The binder covered a surface of the DUF177 domain-containing protein, from candidate-phyla bacteria, that comprised a partly hydrophobic helix, the loop following it, a short stretch of strand and a loop rich in threonine and acidic residues. All structures and binding changes described here were predicted by computation, and none was observed experimentally.

The target sequence was: MFININEIKNGDKLEISFLEDKLDVDELGEMVLCRFVLTKLKTRVRIKGDVSFKLNITCARCLEVVTKQFNEKVDCIFERESPCIIKEEEIELTTTDTEKYYYAGDKVDITPLVRDTILLAIPIKPLCTPDCKGLCPYCGENLNEGDCKCKK

The starting design, an 89-residue minibinder, was: GEEVAEKIASAFAELIREKATDEVEEKAIDILEEYKDEEDEPIKFLYKFFLLFIRYRERGLPLSPSPGFRPAIKYLEKKGERIFAFALQ

This is the structural model for those sequences.
Amino acid sequence: MFININEIKNGDKLEISFLEDKLDVDELGEMVLCRFVLTKLKTRVRIKGDVSFKLNITCARCLEVVTKQFNEKVDCIFERESPCIIKEEEIELTTTDTEKYYYAGDKVDITPLVRDTILLAIPIKPLCTPDCKGLCPYCGENLNEGDCKCKK
Amino acid sequence: GEEVAEKIASAFAELIREKATDEVEEKAIDILEEYKDEEDEPIKFLYKFFLLFIRYRERGLPLSPSPGFRPAIKYLEKKGERIFAFALQ
């Protein structure tokens, strides 16, 4: 989804929705809702707000699918690509560098920002509950529903 | 620090160079989990970069479209990890 920078007025509020299949995130259960405030200084565009979504997550221990609601904050800078090359300068890595995007011409594509926000929110080892007991390694029964009869 | 950054980079270089087995991927994920709460800025950046790398890889997404990858590629090239430049372009 593109935003034309020539149409941005500082403090513009933008409410956007993305259909589940527009972001290439199979875990999405519903539309993604974005509420952004846009500011522009020359060609630098700041997008600040939140992304609200639901994910269908497979528990890493018991393999049950659970739906979880997320509301992730964003504060991101879109800079126009410069033809000037700054390749001799030292690059210090900061979290600001991961919150900086680039665009060509007069159009900012916000789809990568929204996708990355969702992907980073997915837990590395997702659990249905923090105390999930998982599956019996011998019979595969869900131990959260009671003890299994396996004699190990 | 720089030692932690090298550990993270080495684990993910192994994932790229070798056929991605469950064991190699699980090792890389375990390293990310270990440093998920790190406050050192270079480590926080690499954590986020490699987490996105895994997420994109899992979905067959083009690895080059995320603009946030450019600083990471430059940083890793400076550290001698040239394999990420080929994999992410």
């Amino acid at each position: 989804m593109f935003i034309n920078i020539n149409e941005i007025k500082n403090g513009d509020k933008l409410e956007i929705s993305f259909l589940e299949d527009k972001l290439d995130v199979d875990e999405l259960g519903e539309m993604v809702l974005c509420r952004f405030v846009l500011t522009k200084l020359k060609t630098r565009v700041r997008i600040k707000g939140d992304v609200s979504f639901k994910l269908n997550i497979t528990c890493a221990r018991c393999l049950e699918v659970v739906t979880k609601q997320f509301n992730e904050k964003v504060d991101c800078i879109f800079e126009r690509e410069s033809p000037c090359i700054i390749k001799e300068e030292e690059i210090e890595l900061t979290t600001t560098d991961t919150e900086k995007y680039y665009y060509a011409g007069d159009k900012v594509d916000i789809t990568p920002l929204v996708r990355d926000t969702i992907l980073l929110a997915i837990p590395i080892k997702p659990l249905c509950t923090p105390d999930c007991k998982g599956l019996c390694p011998y019979c595969g029964e869900n131990l959260n529903e009671g003890d299994c009869k396996c004699k190990k | 620090g720089e030692e932690v950054a090298e550990k993270i980079a080495s684990a993910f270089a192994e994932l790229i160079r070798e056929k991605a087995t469950d064991e190699v991927e699980e090792k890389a994920i375990d390293i990310l989990e270990e440093y998920k709460d790190e406050e050192d800025e270079p480590i926080k950046f690499l954590y986020k970069f490699f987490l996105l790398f895994i997420r994109y890889r899992e979905r067959g997404l083009p690895l080059s479209p995320s603009p946030g990858f450019r600083p990471a590629i430059k940083y890793l090239e400076k550290k001698g990890e040239r394999i990420f430049a080929f994999a992410l372009q």

The binder's third helix supplied most contacts, flanked by its second and fourth. Each round made replacements in the working design, the best binder so far. Replaced residues below are always the binder's, and their contact partners the target's.

The first round combined F45L, R55F, R70L and K78R. Phe45 had rested on the threonine-rich loop, Arg55 had hydrogen-bonded to the target backbone at Leu119, Ile122 and Pro123, and Arg70 and Lys78 had paired with Glu81 and Glu90. In simulations, the variant was predicted to bind less favorably than the working design. Phe55 kept nonpolar contacts but could not donate those hydrogen bonds, a plausible cost alongside the loss of both salt bridges.

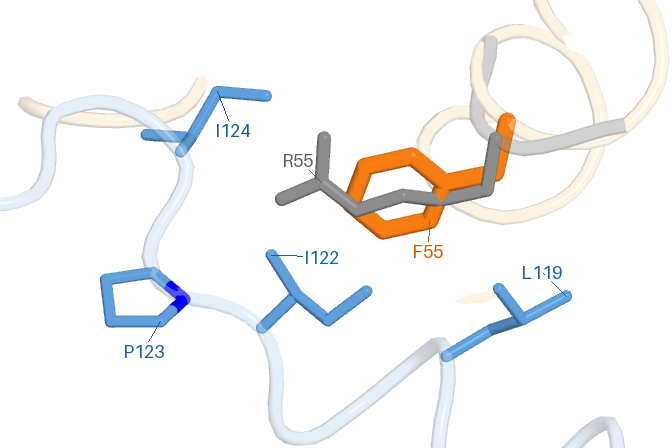
R55F beside target Leu119, Ile122 and Pro123, with the old side chain gray, the new one orange and target residues blue. Here and below, any dashes link polar atoms that lie close in one sampled model; only those that persist from model to model count as bonds in the text.

The second round introduced K48V, Y56G, R59V and R70M. Lys48, Arg59 and Arg70 had formed salt bridges with target Glu99, Glu27 and Glu81, while Tyr56 had hydrogen-bonded to Asp116. So altered, the binder was predicted to bind far less readily. It could not be placed reliably, perhaps because it had lost so many partners for the target's acidic groups.

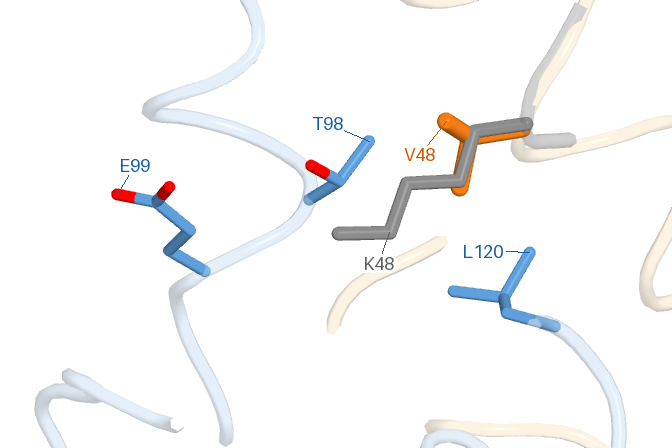
K48V beside target Thr98, Glu99 and Leu120.

Next came E33I, E41D, L46D and L52I. Glu33 had grazed target Ile124, Glu41 had hydrogen-bonded to Thr95, Leu46 had touched Leu93, and Leu52 had lain against Asp116 and Leu120. Computed binding strength seemed far lower than for the working design. No dependable pose emerged, although placing a charged aspartate where leucine had met leucine was a plausible liability.

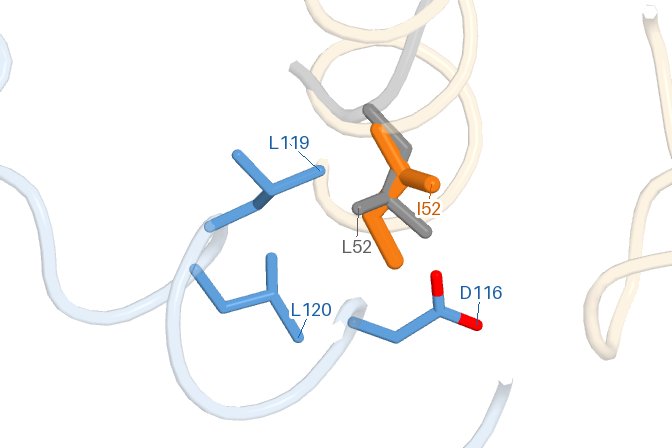
L52I beside target Asp116, Leu119 and Leu120.

The fourth round tried K44R, F45R, R59K and A72L. Lys44 and Phe45 had lain along the threonine-rich loop, Arg59 had paired with Glu27, and Ala72 had brushed Leu93. Under these replacements, the modelled interface became neither stronger nor weaker, and they were dropped. Arg45 bridged to Glu99 and Lys59 retained Glu27, but binder Glu41 lost its bonds to Thr95, so gains and losses may have cancelled.

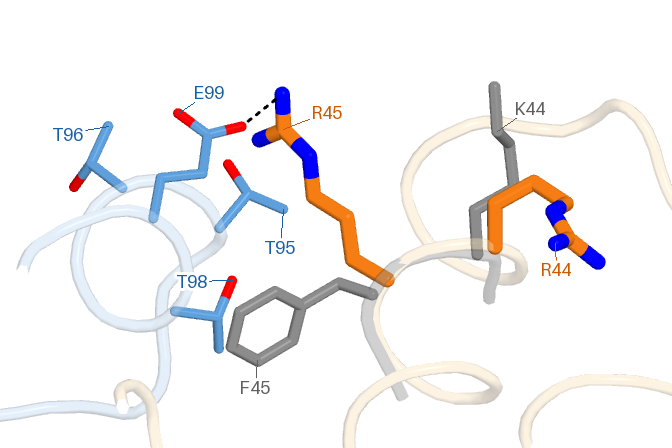
F45R and K44R near target Thr95 and Glu99, with the old binder laid onto the new pose.

F45I, R70K and K74Q followed, altering the phenylalanine on the target's threonine-rich loop, the arginine paired with Glu81 and the lysine against Ile91. In simulations, this variant was computed to bind about as favorably as the working design, which was retained. Lys70 and Gln74 preserved their predecessors' contacts, whereas Ile45 scarcely reached Thr95, suggesting that an aromatic ring was dispensable there.

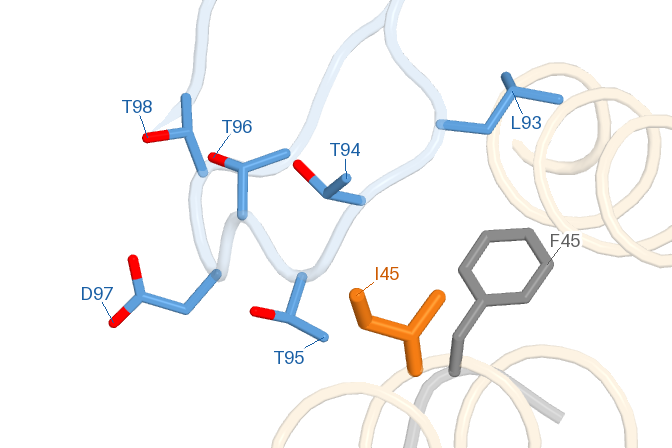
F45I beside the target segment from Leu93 to Thr98.

The sixth round made T21S, V24E and K74Q. Of the original residues, only Lys74 had held a steady contact, with target Ile91. With these replacements, the binder was expected to bind much as before, and none was kept. New contacts from its second helix to target Ile124 and Lys125 may have offset losses at Thr95.

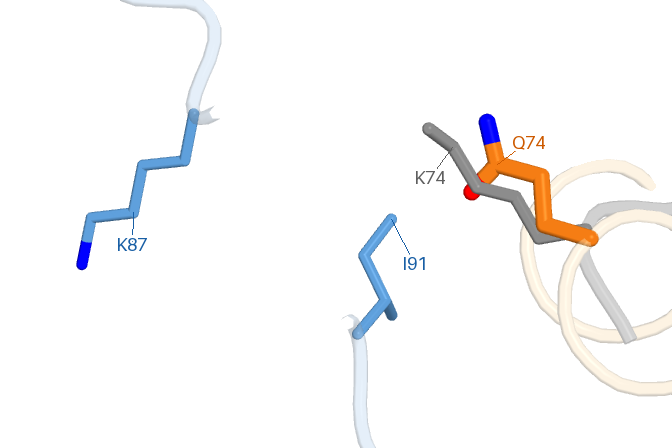
K74Q beside target Lys87 and Ile91.

The seventh round combined F45L, G68N, R70L and I73R. Phe45 had covered target Leu93, Thr94, Asp97 and Thr98, Gly68 had skimmed Asp97 and Lys100, Arg70 had paired with Glu81, and Ile73 had lacked a steady partner. Predicted binding strength appeared higher, and this variant became the working design. Leu45 still met Leu93 and Thr98, and Asn68 lightly touched Lys100 through Tyr102. The Glu81 salt bridge and the bonds to Thr95 disappeared, however, so the contacts did not explain the gain.

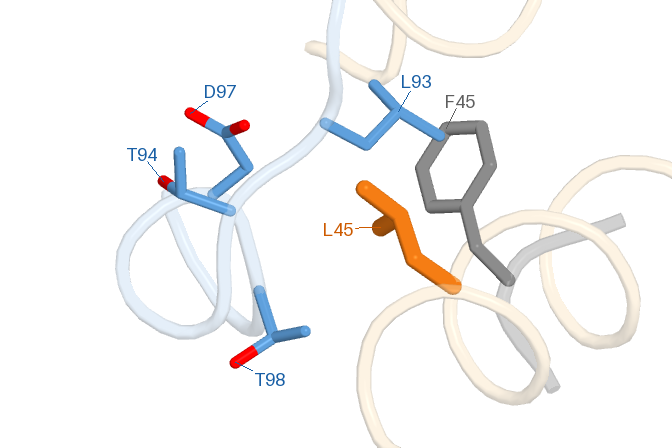
F45L beside target Leu93, Thr94, Asp97 and Thr98.

The eighth round applied E33R, N68M, K74V and R82N. Glu33 had touched target Lys125, Asn68 had skirted the strand, Lys74 had leaned on Ile91, and Arg82 had made no lasting contact. Under this set, the predicted interface became weaker. Arg33 reached Ile124 and Met68 met Tyr101, but the pose shifted, and the loss of binder Asp30's salt bridge to Lys125 and binder Tyr75's contact with Leu93 may have outweighed those additions.

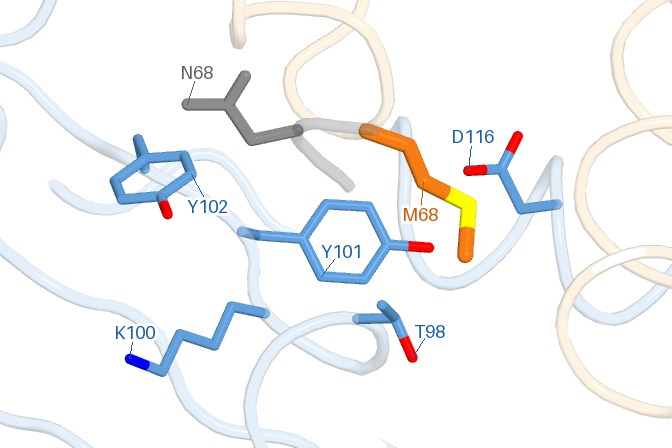
N68M beside target Lys100, Tyr101 and Tyr102.

E6R, F49I and S66T came next. Only Ser66 had approached the target, lightly, at Tyr101 and Asp116. In simulations of the complex, the variant's predicted binding was less favorable than that of the working design. Thr66 settled against Tyr101 while binder Leu46 left Leu93. These small changes explained little, and an effect of F49I on the binder's own packing remained possible.

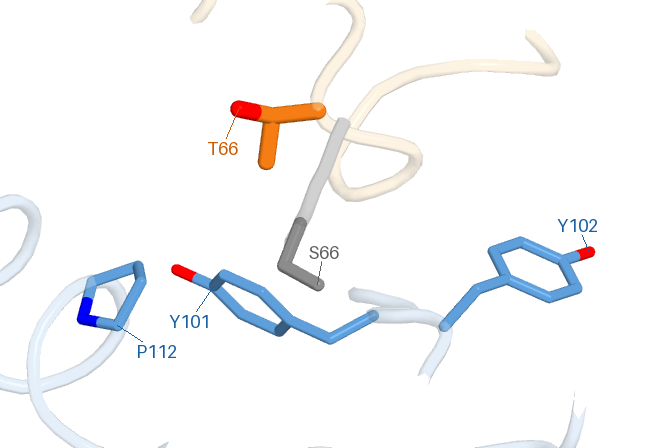
S66T beside target Tyr101, Tyr102 and Pro112.

The tenth round introduced P65L, S66T, P67E and P71K around the start of the fourth helix. Pro65 had lacked a steady partner, Ser66 and Pro67 had lain by target Tyr101, and Pro71 had grazed Ile91 and Leu93. So changed, the binder was predicted to bind more readily, and it became the working design. In a shifted pose, Leu65 met Pro83, Thr66 hydrogen-bonded to Glu99, and Lys71 bonded to the Thr95 backbone. Glu67 engaged Lys100 through both a salt bridge and a bond between backbones, while binder Glu41 and Lys44 gained links to Thr96 and Asp97. Proline restricts the chain and lacks an amide hydrogen, so its removal may have permitted this arrangement, although no replacement was isolated.

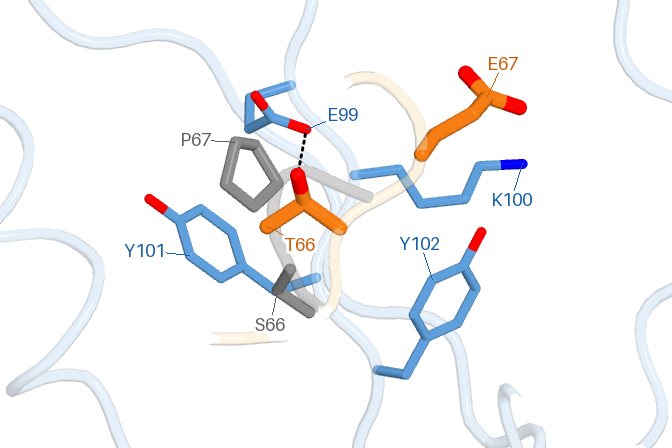
P67E and S66T near target Glu99, Lys100 and Tyr101, with the old binder laid onto the new pose.

The eleventh round tried E41T, L65V, L70F and R73H. Glu41 had hydrogen-bonded to target Thr96, Leu65 and Leu70 had rested on Pro83 and Ile86, and Arg73 had no regular partner. Computed binding strength seemed lower than for the working design. Thr41 bonded to Thr95 instead, and Val65 and Phe70 only brushed Tyr102. A looser hold on target Thr96 and Asp97 probably contributed.

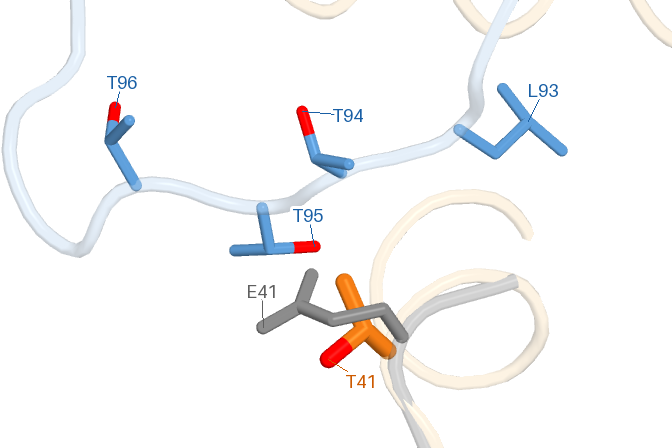
E41T beside target Thr94, Thr95 and Thr96.

I29Y, S64P, N68G and L70E followed. Ile29 had contacted target Ile124 and Lys125, Ser64 had skimmed Tyr101 and Pro112, Asn68 had hydrogen-bonded to Thr96 and Glu99, and Leu70 had touched Ile86. Under these replacements, the modelled interface grew neither stronger nor weaker, leaving the working design unchanged. Gly68 kept only a backbone bond to Glu99, but Pro64 against Pro112 and a salt bridge from binder Lys48 to Glu99 may have compensated.

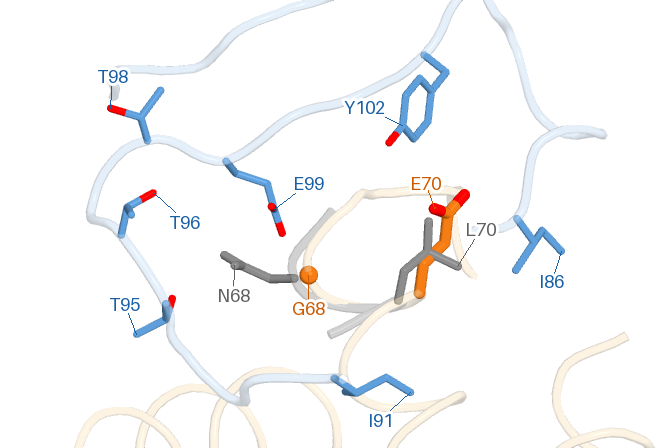
N68G and L70E near target Ile86, Thr96 and Glu99.

The thirteenth round made P42F, R55F and N68S. Pro42 had grazed target Leu93, Arg55 had bonded to the backbone of Leu119 and Ile122, and Asn68 had linked Thr96 and Glu99. In simulations, the variant was predicted to bind far less favorably than the working design. Phe42 rested on Leu93, but Phe55 lost the backbone bonds and Ser68 retained only Glu99. Both variants carrying R55F had thus fared worse, implicating the arginine without isolating it.

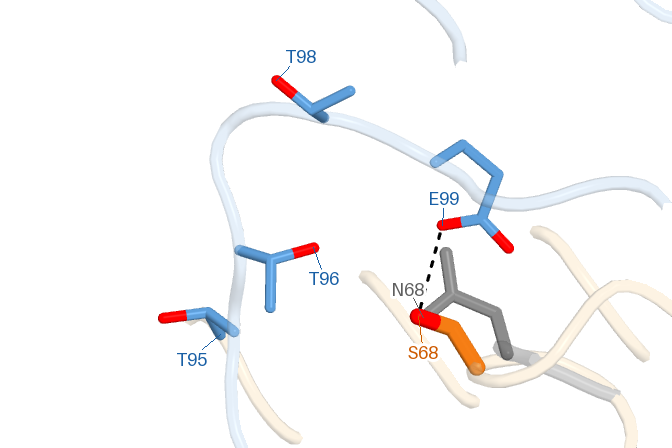
N68S beside target Thr95, Thr96 and Glu99.

The fourteenth round combined L51R, Y56F and E67F. Leu51 had lain against target Leu120, Tyr56 had hydrogen-bonded to Asp116, and Glu67 had paired with Lys100. Carrying these replacements, the binder was expected to bind far less readily. Its pose was too uncertain to assign contacts, but introducing charge at a hydrophobic contact while removing a bonding hydroxyl and carboxylate offered a likely explanation.

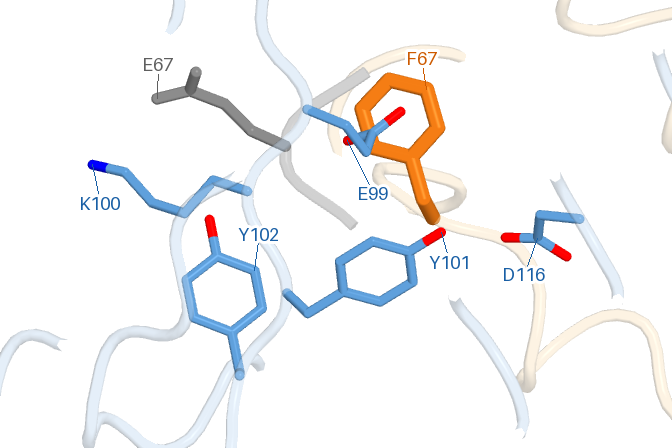
E67F near target Glu99, Lys100 and Tyr101, with the variant laid onto the earlier design's pose.

Next were L32E, E33I, R59M and L70R. Leu32 and Glu33 had brushed target Ile124, Arg59 had engaged Glu27 and the Asp24 backbone, and Leu70 had touched Ile86. Predicted binding strength appeared far lower than for the working design. Arg70 gained a salt bridge to Glu81, but Met59 lost both polar links and Glu32 brought a charge against hydrophobic Ile124, either of which could have been costly.

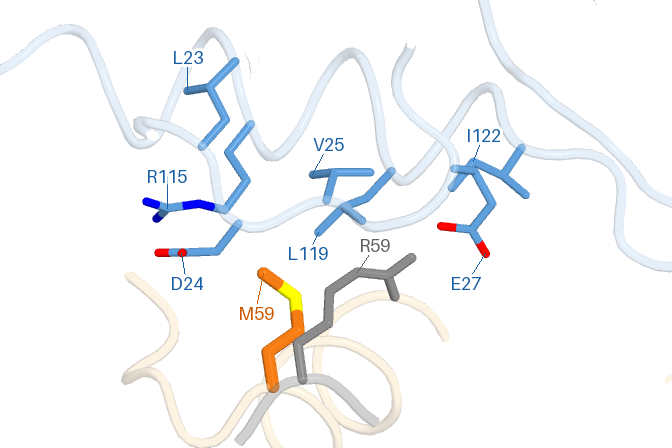
R59M beside target Asp24, Glu27 and Leu119.

The sixteenth round introduced L15F, E26R and I29Y. Leu15 had lacked a steady contact, Glu26 had paired with target Lys125, and Ile29 had touched Ile124 and Lys125. Under this set, the computed interface became stronger, and the replacements were kept. Tyr29 lay on Ile124, while neither Phe15 nor Arg26 held the target. Binder Leu46 and Leu51 gained contacts with Leu93 and Ile124, so hydrophobic packing may have outweighed the lost polar links. I29Y had also appeared in a neutral round and could not be credited alone.

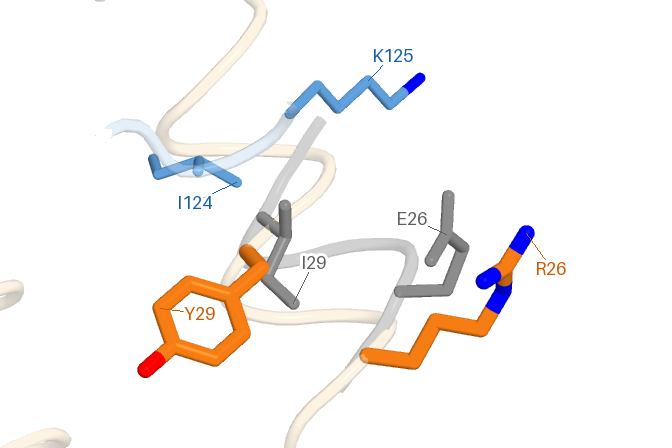
I29Y and E26R beside target Ile124 and Lys125.

This variant was the best overall, with a confidently modelled interface and far better predicted binding than the start. It carried L15F, E26R, I29Y, F45L, P65L, S66T, P67E, G68N, R70L, P71K and I73R.

Its sequence was: GEEVAEKIASAFAEFIREKATDEVERKAYDILEEYKDEEDEPIKLLYKFFLLFIRYRERGLPLSLTENFLKARKYLEKKGERIFAFALQ

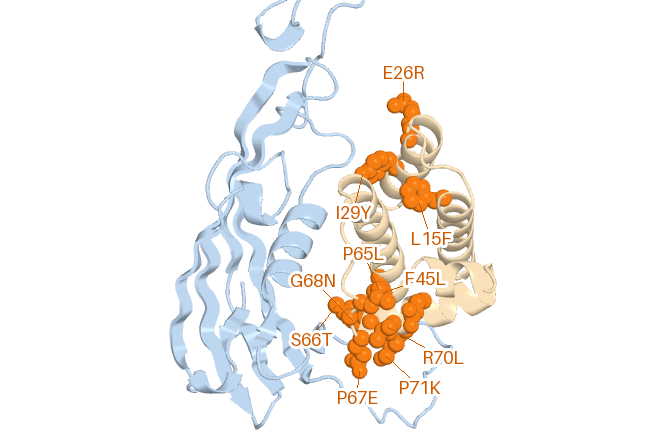
The whole final complex, with the target pale blue, the binder pale orange and side chains differing from the start as orange spheres.

Taken together, the predictions favored a binder whose third helix carried the interface. Leucines at binder positions 46, 51 and 52 covered target Leu93, Ile124, Leu119 and Leu120. Around them, Arg55 donated hydrogen bonds to the target backbone, Tyr56 bonded to target Asp116, and a positive residue at position 59, arginine or possibly lysine, met target Glu27. The predictions also favored polar residues at binder positions 66 to 68, with threonine and asparagine bonding to target Glu99 and glutamate pairing with target Lys100, as well as a large side chain at position 29 against target Ile124.

Binder positions 45, 70 and 74 appeared more tolerant. The changes to avoid were nonpolar replacements of the polar anchors at 55, 56, 59 and 67, and charges in place of the leucines at 32, 46 and 51. Because every round changed several residues, these preferences remained inferences from combinations.